# Shaping a minibinder against a TonB C-terminal domain-containing protein

The starting design is a helical minibinder of 90 residues that sits across the strands and neighbouring loops of its target, a TonB C-terminal domain-containing protein from Bacteroidota. All structures and outcomes here are computed, not measured.

Target sequence, possibly one domain of the protein: MKTNFFVIAGMLFFSAFAKAQTHYDYRQDSLQFKMYTRLYIGEKLEVDSLTVKKIFCDFCSEKQMDVLQQEAMRQSMLERYNPKYRKPGEHRLALVVRFSKKDFKNLNEQNE

Starting binder: SKEEKVKEKLKKMFEEVRELGEEISDEIIEKYGEILAKALINVPPSKVPDFLKKQGVEFPEDIRPLIIQIIEAAPDPELREKFVKKLLSQ

Backbone model:
């Protein structure tokens, strides 16, 4: 049985008082984003192109969406080293990134 | 109703996840569409964590990140308002 006592980063005494909990996938202090990209590998096993197919965030500003797009591109480019993508063709990637709510909201400073 | 409209938009969003290659059943889409629409429309932001705890939900792996995004946004009034506004504008 795996128990994750750390649901809020940086709050050690909260962790000391928490009872044993099931494994959490959600957090009160952060947001999780699901992103889908298409990585196109050419005949020479190089990246021909990379497109962001979908980023799910209906509350994102333009600035926040731009950051997520950059992260989706970055993570997808890292996947070019994954042996399962070392063949020509379209590879469909599903990605997850997490930001603290504070950092995510602070991305809007220039838009306000 | 506004809750029913939001439920249908959430179900379409989960169906889009299925079209992107994830495997989810219609039963799961209906269930979480209903639960999350209630959390977004009929549950005050401060009460959302307690509401979700009472539901006793286990999150399906393939849509878990998207469900988690919604339940992490719903208790935040600013994020909830933006989310609901965007869903209803579609």
């Amino acid at each position: 049985m795996k128990t994750n006592f750390f649901v809020i980063a940086g709050m050690l005494f909260f962790s000391a008082f928490a009872k044993a909990q099931t494994h959490y996938d959600y957090r009160q202090d952060s947001l999780q984003f699901k992103m889908y990209t298409r990585l196109y590998i050419g005949e020479k096993l190089e990246v021909d192109s990379l497109t962001v197919k979908k980023i799910f965030c209906d509350f994102c500003s333009e600035k926040q969406m731009d950051v997520l797009q950059q992260e989706a591109m970055r993570q997808s480019m890292l996947e070019r080293y994954n042996p399962k993508y070392r063949k020509p063709g379209e590879h469909r990637l599903a990605l997850v990134v997490r930001f603290s709510k504070k950092d995510f909201k602070n991305l809007n400073e220039q838009n306000e | 109703s506004k809750e029913e409209k939001v439920k249908e938009k959430l179900k379409k969003m989960f169906e889009e996840v299925r079209e992107l290659g994830e495997e989810i059943s219609d039963e799961i889409i209906e269930k979480y569409g209903e639960i999350l629409a209630k959390a977004l429309i009929n549950v005050p932001p401060s009460k959302v964590p307690d509401f979700l705890k009472k539901q006793g939900v286990e999150f399906p792996e393939d849509i878990r990140p998207l469900i988690i995004q919604i339940i992490e946004a719903a208790p935040d009034p600013e994020l909830r308002e933006k989310f609901v506004k965007k869903l209803l504008s579609q």

Binder helix 1 lies against the target's Tyr36, Lys54 and Phe56. Helix 4 hydrogen-bonds to the target backbone through Gln69 and Glu72, and helix 5 covers the target's Leu31, Asp58 and Phe59. Every mutation is in the binder, and each variant is built on and compared with the best design so far, called the reference.

## The charged contacts

What happens on changing methionine 13 to phenylalanine, leucine 20 to glutamate and glutamate 72 to aspartate?

The variant ranks far worse and cannot be placed reliably on the target. In the reference, Met13 and Leu20 both touch target Phe56, while Glu72 bonds to the backbone of target Gln32 and pairs with target Arg98. Added bulk, a charge at a packing site or a shorter acid could each be responsible.

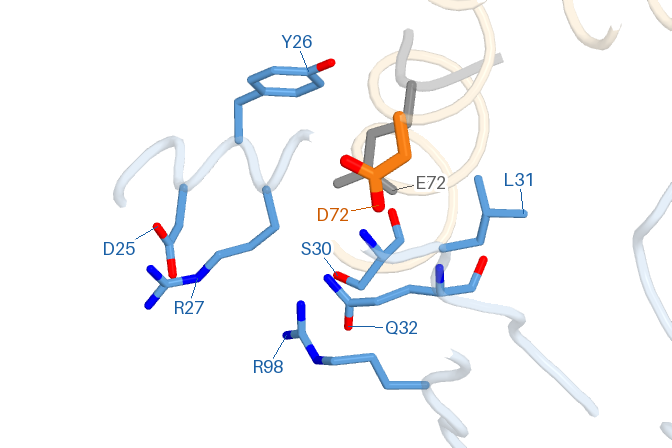
Glutamate 72 to aspartate near target Gln32 and Arg98, with the old side chain gray, the new one orange and target residues blue. Each close-up shows one of several predicted models, with close polar atoms joined by dashes; some don't hold up in repeat predictions, and the text doesn't count them.

How does the design respond to aspartate 62 to tyrosine plus aspartate 76 to tyrosine?

Predicted affinity is far lower, and no dependable pose emerges. Asp62 only grazes target Lys34 in the reference, but Asp76 forms a salt bridge with target Lys105. Removing two acids near lysines may cost electrostatic attraction.

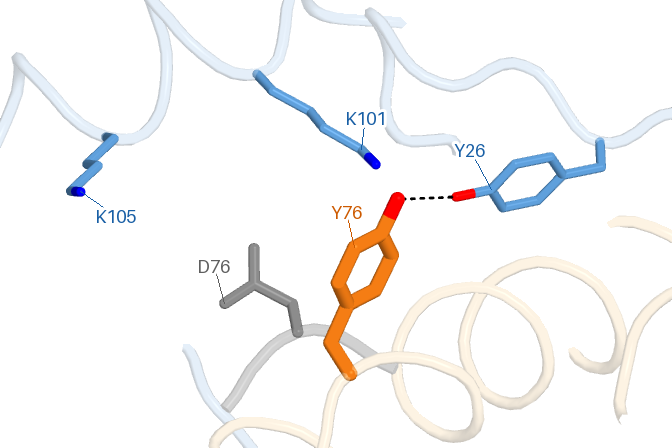
Aspartate 76 to tyrosine beside target Tyr26, Lys101 and Lys105.

What follows from glutamate 16 to aspartate with glutamate 22 to lysine?

Computed binding goes down sharply, leaving the binder's placement uncertain. The original Glu16 pairs with target Lys54, and Glu22 with target Lys34 while also hydrogen-bonding to target Tyr36. Shortening one acid and reversing the other's charge plausibly disrupts both pairs.

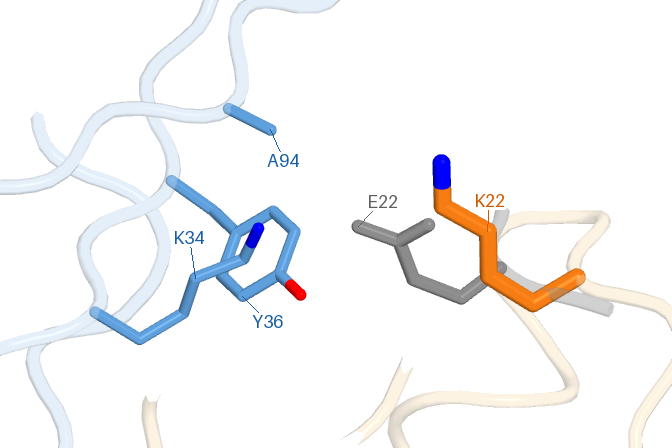
Glutamate 22 to lysine, overlaid on the reference pose near target Lys34 and Tyr36.

## Helix 5 and its neighbours

Where do glutamate 16 to tryptophan and leucine 79 to phenylalanine leave the design?

It comes out behind in the prediction. Phe79 keeps leucine's partners and adds the target's Lys101 and Phe104. Trp16 still rests on target Lys54 and Phe56 but cannot form the salt bridge, a loss that may outweigh the extra packing.

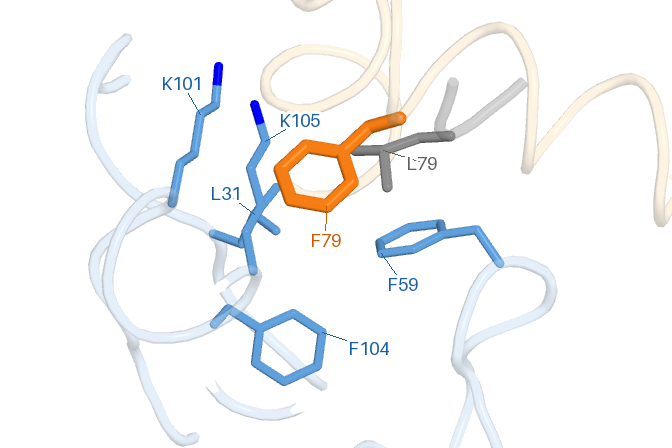
Leucine 79 to phenylalanine among target Leu31, Phe59, Lys101 and Phe104.

What is the effect of proline 75 to alanine with phenylalanine 83 to leucine?

The variant is predicted to bind far more tightly and becomes the reference. Ala75 meets target Tyr26, where proline has no steady partner, and Leu83 keeps target Asp58 but leaves target Phe59. Binder Gln69 moves a hydrogen bond from the backbone of target Gln32 to that of Lys34, and the backbone of binder Pro65 now bonds to target Gln32. Removing a helical proline and a bulky ring may let helix 4 reseat, though neither mutation can be credited alone.

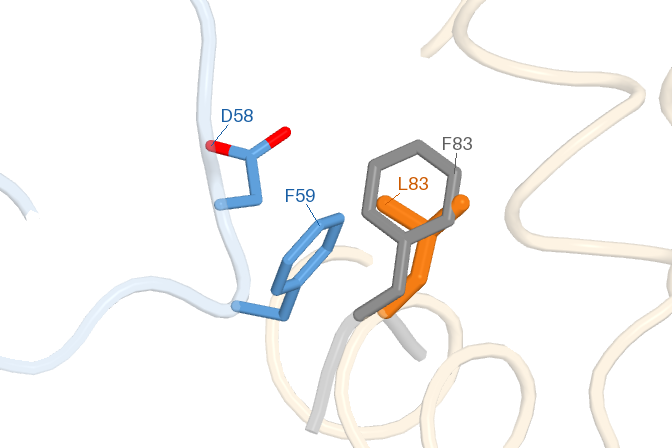
Phenylalanine 83 to leucine beside target Asp58 and Phe59.

How do glutamate 72 to aspartate, aspartate 76 to glutamate and leucine 87 to aspartate fare?

Predicted affinity is lower. Asp72 still pairs with target Arg98 but loses the bond to the backbone of target Gln32. Glu76 pairs with target Lys101 but not Lys105, and Asp87 loses leucine's faint touch on target Asp58. Binder Glu78 and Leu79 also let go of target Lys105. An acid's length seems to matter along with its charge.

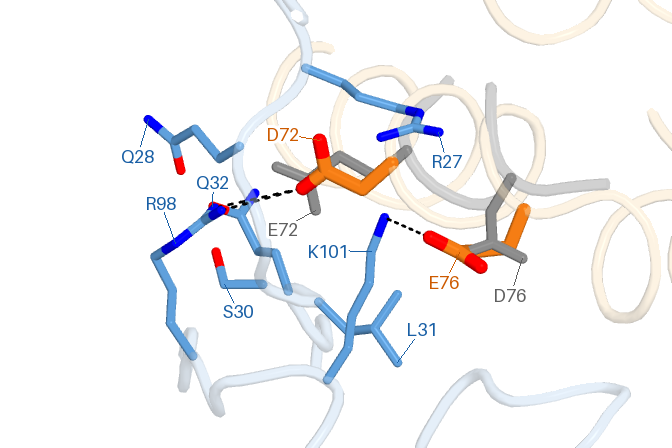
Glutamate 72 to aspartate and aspartate 76 to glutamate near target Gln32, Arg98 and Lys101, with the old binder overlaid on the new pose.

## The target's strands and the adjoining hydrophobic patch

What comes of glutamine 69 to isoleucine with lysine 82 to leucine?

This variant ranks far worse. Gln69 hydrogen-bonds to the target backbone at Lys34 and Phe56, whereas Ile69 only packs, against the target's Leu31, Gln32, Phe33 and Phe59. Position 82 touches target Phe59 either way, so the missing hydrogen bonds are the likelier cause.

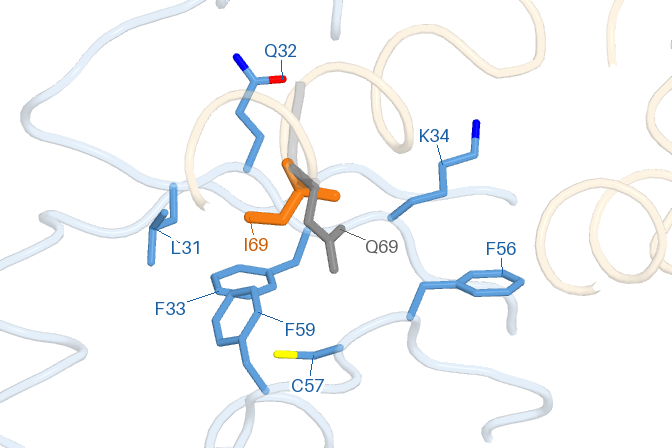
Glutamine 69 to isoleucine among target Gln32, Phe33, Lys34 and Phe56.

How does proline 65 to aspartate combine with leucine 79 to tyrosine?

Computed binding goes up, and both mutations are carried forward. Asp65 gives up contact with target Val96 but forms a salt bridge with target Lys34. Tyr79 keeps the target's Leu31 and Phe59 and trades Lys105 for Lys101 and Phe104. The new charge pair and broader aromatic packing probably outweigh the loss of binder Asp76's bridge to target Lys105.

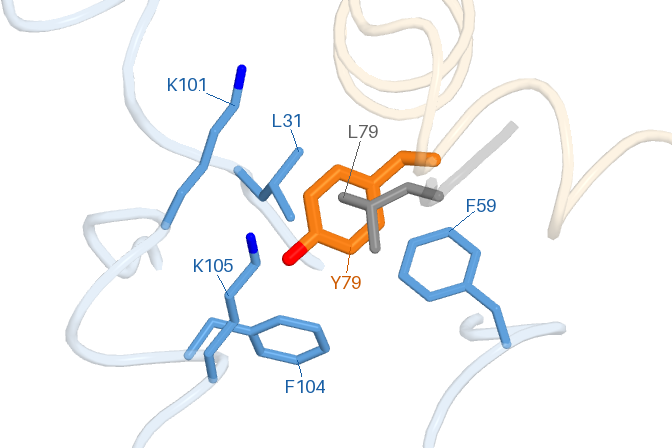
Leucine 79 to tyrosine among target Leu31, Phe59, Lys101 and Phe104.

What do glutamine 69 to threonine and lysine 86 to asparagine do?

The design is predicted to bind far more weakly. Thr69 bonds to the target backbone at Gln32 and Lys34 but no longer at Phe56, and binder Tyr79 loses target Lys101 and Phe104. Asn86 stays on target Asp58 and adds a bond to its backbone. Threonine may be too short to link the segments that glutamine spans.

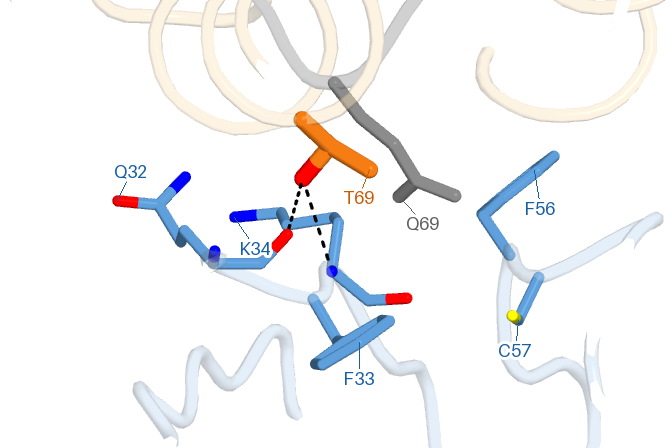
Glutamine 69 to threonine near target Gln32, Lys34 and Phe56.

What about leucine 20 to phenylalanine, alanine 73 to valine and lysine 82 to methionine?

The variant comes out ahead in the prediction and is the new reference. Phe20 keeps the target's Tyr36 and Lys54 and gains Lys53, while losing Phe56 and a backbone bond to Arg38. Val73 firms up alanine's slight contact with target Phe59, which Met82 touches as lysine does. Binder Tyr79 adds hydrogen bonds to the target backbone at Lys101 and Lys105. Fuller hydrophobic packing is a plausible shared explanation.

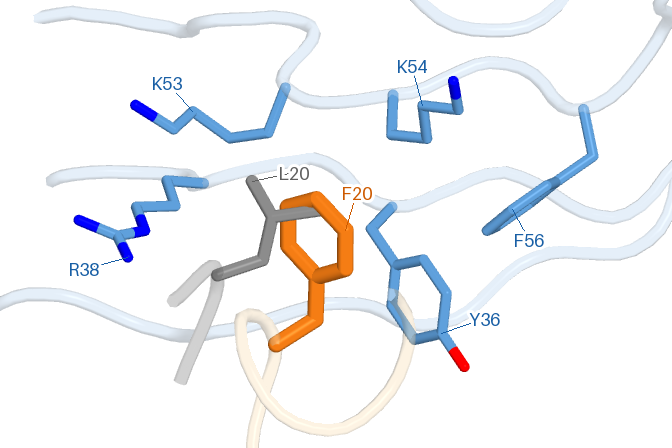
Leucine 20 to phenylalanine near target Tyr36, Lys53 and Lys54.

How does a variant with aspartate 65 to tyrosine and glutamine 69 to threonine compare?

It ranks worse. Tyr65 lies against the target's Gln32, Lys34 and Val96 without the salt bridge. Thr69 bonds to the target backbone only at Gln32, in place of Lys34 and Phe56, which again suggests that glutamine's reach matters.

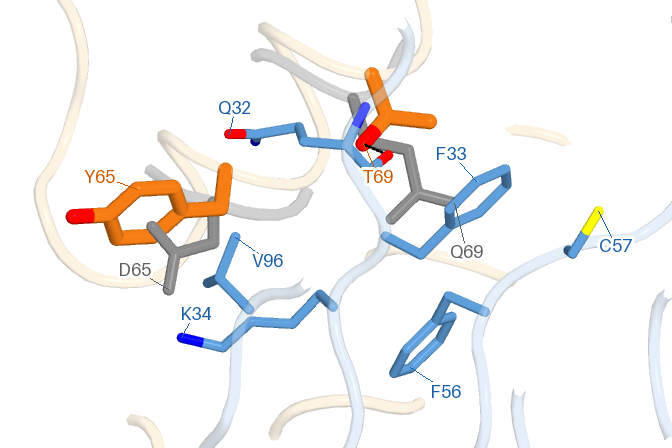
Aspartate 65 to tyrosine and glutamine 69 to threonine near target Gln32, Lys34, Phe56 and Val96.

What results from valine 17 to methionine, valine 57 to histidine and valine 73 to tyrosine?

Computed binding goes down. Met17 stays on target Phe56, position 57 has no lasting partner either way, and Tyr73 touches target Leu31 as well as Phe59. However, binder Glu16 loses target Phe56 and binder Leu87 loses target Asp58, so the larger side chains may nudge other contacts apart.

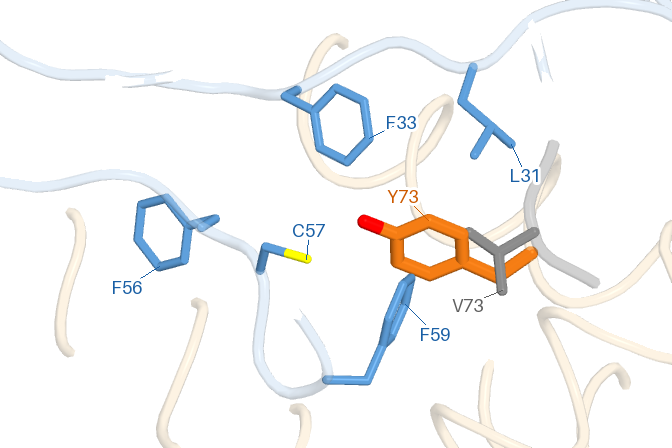
Valine 73 to tyrosine among target Leu31, Phe33 and Phe59.

## The loops and the rim of the interface

What happens with glycine 21 to tryptophan and valine 57 to histidine?

The variant falls far behind in the prediction, with no trustworthy pose. In the reference, Gly21 just brushes target Arg92 and Val57 makes no steady contact. The loop may need glycine's flexibility or small size, but the contacts do not settle this.

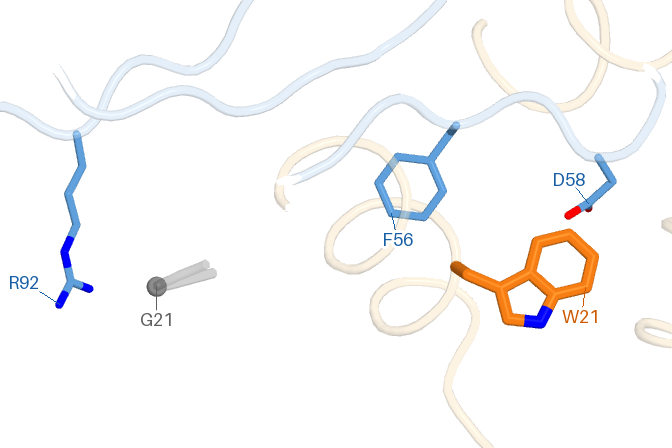
Glycine 21 to tryptophan, overlaid on the reference pose with target Phe56, Asp58 and Arg92.

How do proline 49 to glycine, leucine 66 to proline and isoleucine 68 to leucine affect the design?

Predicted affinity is lower. Gly49 loses target Tyr26 and only skims Tyr24, Pro66 keeps target Phe56 but loses Lys34, and Leu68 keeps target Gln32 but loses Tyr24. The backbone bond from binder Asp65 to target Gln32 also goes. Thinner packing, or proline distorting helix 4, could account for the drop.

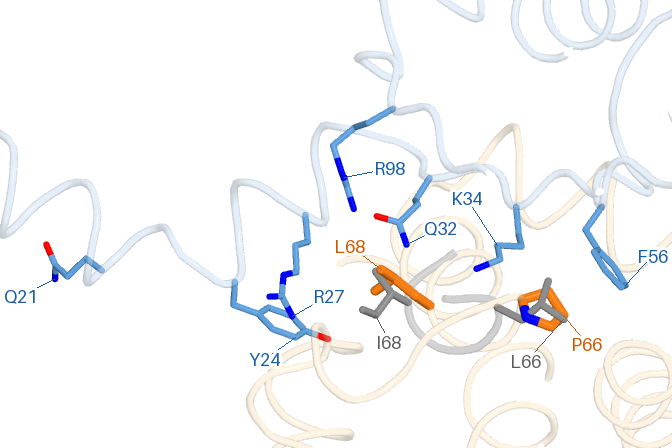
Isoleucine 68 to leucine and leucine 66 to proline near target Tyr24, Gln32, Lys34 and Phe56.

Where does glutamate 58 to histidine with phenylalanine 59 to tyrosine rank?

It ranks about the same, so the reference stays. Binder position 58 has no steady partner before or after, and either ring at binder position 59 rests on target Tyr24. The added hydroxyl appears to contribute little.

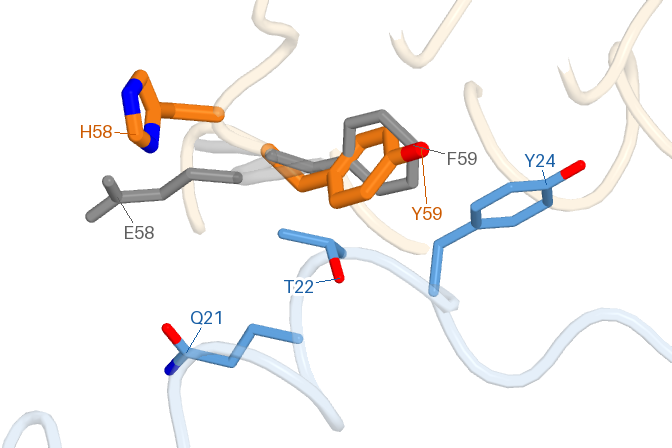
Phenylalanine 59 to tyrosine and glutamate 58 to histidine near target Gln21, Thr22 and Tyr24.

What is the outcome of arginine 64 to tyrosine plus glutamate 78 to aspartate?

Predicted affinity is essentially unchanged, and neither mutation is kept. Unlike arginine, Tyr64 engages the target, bonding to the backbone of His23 and touching Tyr24. Asp78 preserves the salt bridge with target Lys105. Binder Glu22 stops packing against target Tyr36, which may offset the new contacts.

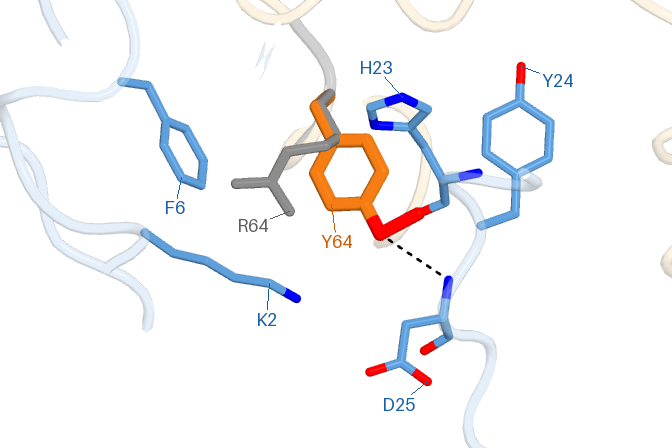
Arginine 64 to tyrosine near target His23 and Tyr24, with the old binder overlaid on the new pose.

How do aspartate 65 to glutamine, alanine 75 to leucine and glutamate 78 to leucine perform?

The variant comes out level in the prediction and is not adopted. The salt bridges from positions 65 and 78 to target Lys34 and Lys105 disappear. Perhaps in compensation, Gln65 adds a hydrogen bond to target Gln32, and Leu75 reaches target Gln28 as well as Tyr26.

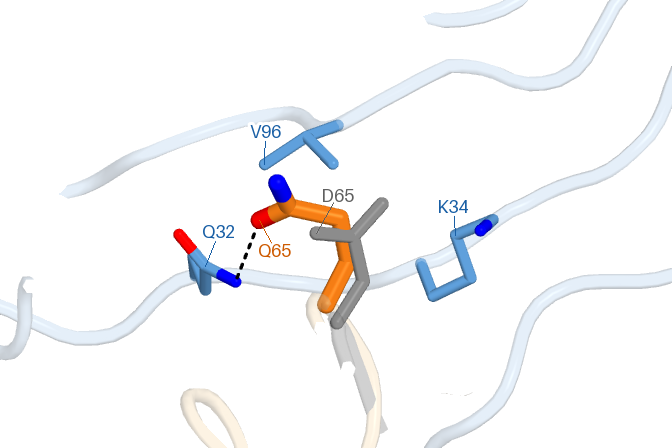
Aspartate 65 to glutamine beside target Gln32, Lys34 and Val96.

What follows from methionine 13 to isoleucine with glutamate 58 to tyrosine?

Computed binding holds about steady, and the reference stands. Ile13 takes over methionine's contact with target Phe56, suggesting that either hydrophobic side chain serves. Tyr58 gains a contact with target His23, while binder Glu22 loses its packing against target Tyr36.

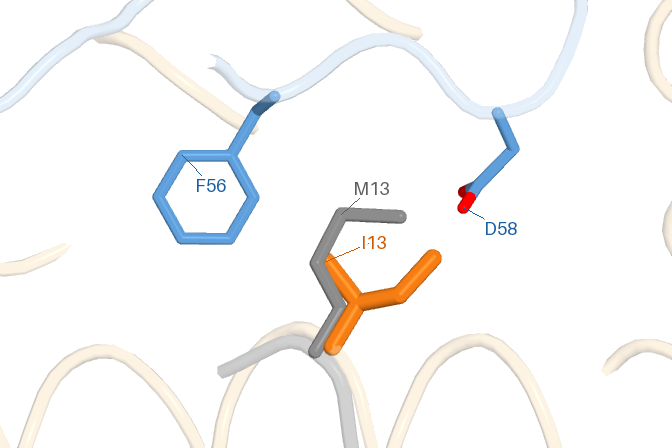
Methionine 13 to isoleucine near target Phe56 and Asp58.

## The whole interface

The best design overall ranks far better than the start and has a confidently predicted interface. It carries leucine 20 to phenylalanine, proline 65 to aspartate, alanine 73 to valine, proline 75 to alanine, leucine 79 to tyrosine, lysine 82 to methionine and phenylalanine 83 to leucine.

Final binder: SKEEKVKEKLKKMFEEVREFGEEISDEIIEKYGEILAKALINVPPSKVPDFLKKQGVEFPEDIRDLIIQIIEVAADPEYREMLVKKLLSQ

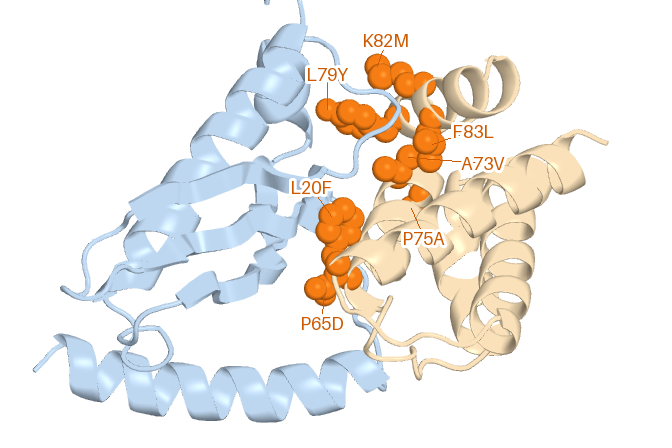
The final complex, with the target pale blue, the binder pale orange and side chains that differ from the start as orange spheres.

Because the mutations come in groups, the lesson for any single position is an inference. At the centre, the predictions favor long polar side chains that reach the target backbone: Gln69 for target Lys34 and Phe56, and Glu72 for target Gln32, with a salt bridge to target Arg98. Every variant that replaces either ranks worse.

Around that centre they favor hydrophobic packing. Binder Met13, Val17 and Leu66 cover target Phe56, and Phe20 lies on target Tyr36. Binder Val73, Met82 and Leu83 surround target Phe59, as does Tyr79, which also hydrogen-bonds to the target helix. At binder position 75, alanine or leucine can meet target Tyr26.

The predictions also favor keeping binder Glu16, Glu22 and Asp76 near the target's lysines, whereas the acids at 65 and 78 appear replaceable when other contacts compensate. They disfavor variants that shorten or remove the central polar side chains, put a charge at 20, add a large ring at 21 or 73, or place proline at 66. Extra contacts around target His23 and Tyr24 bring no clear predicted gain.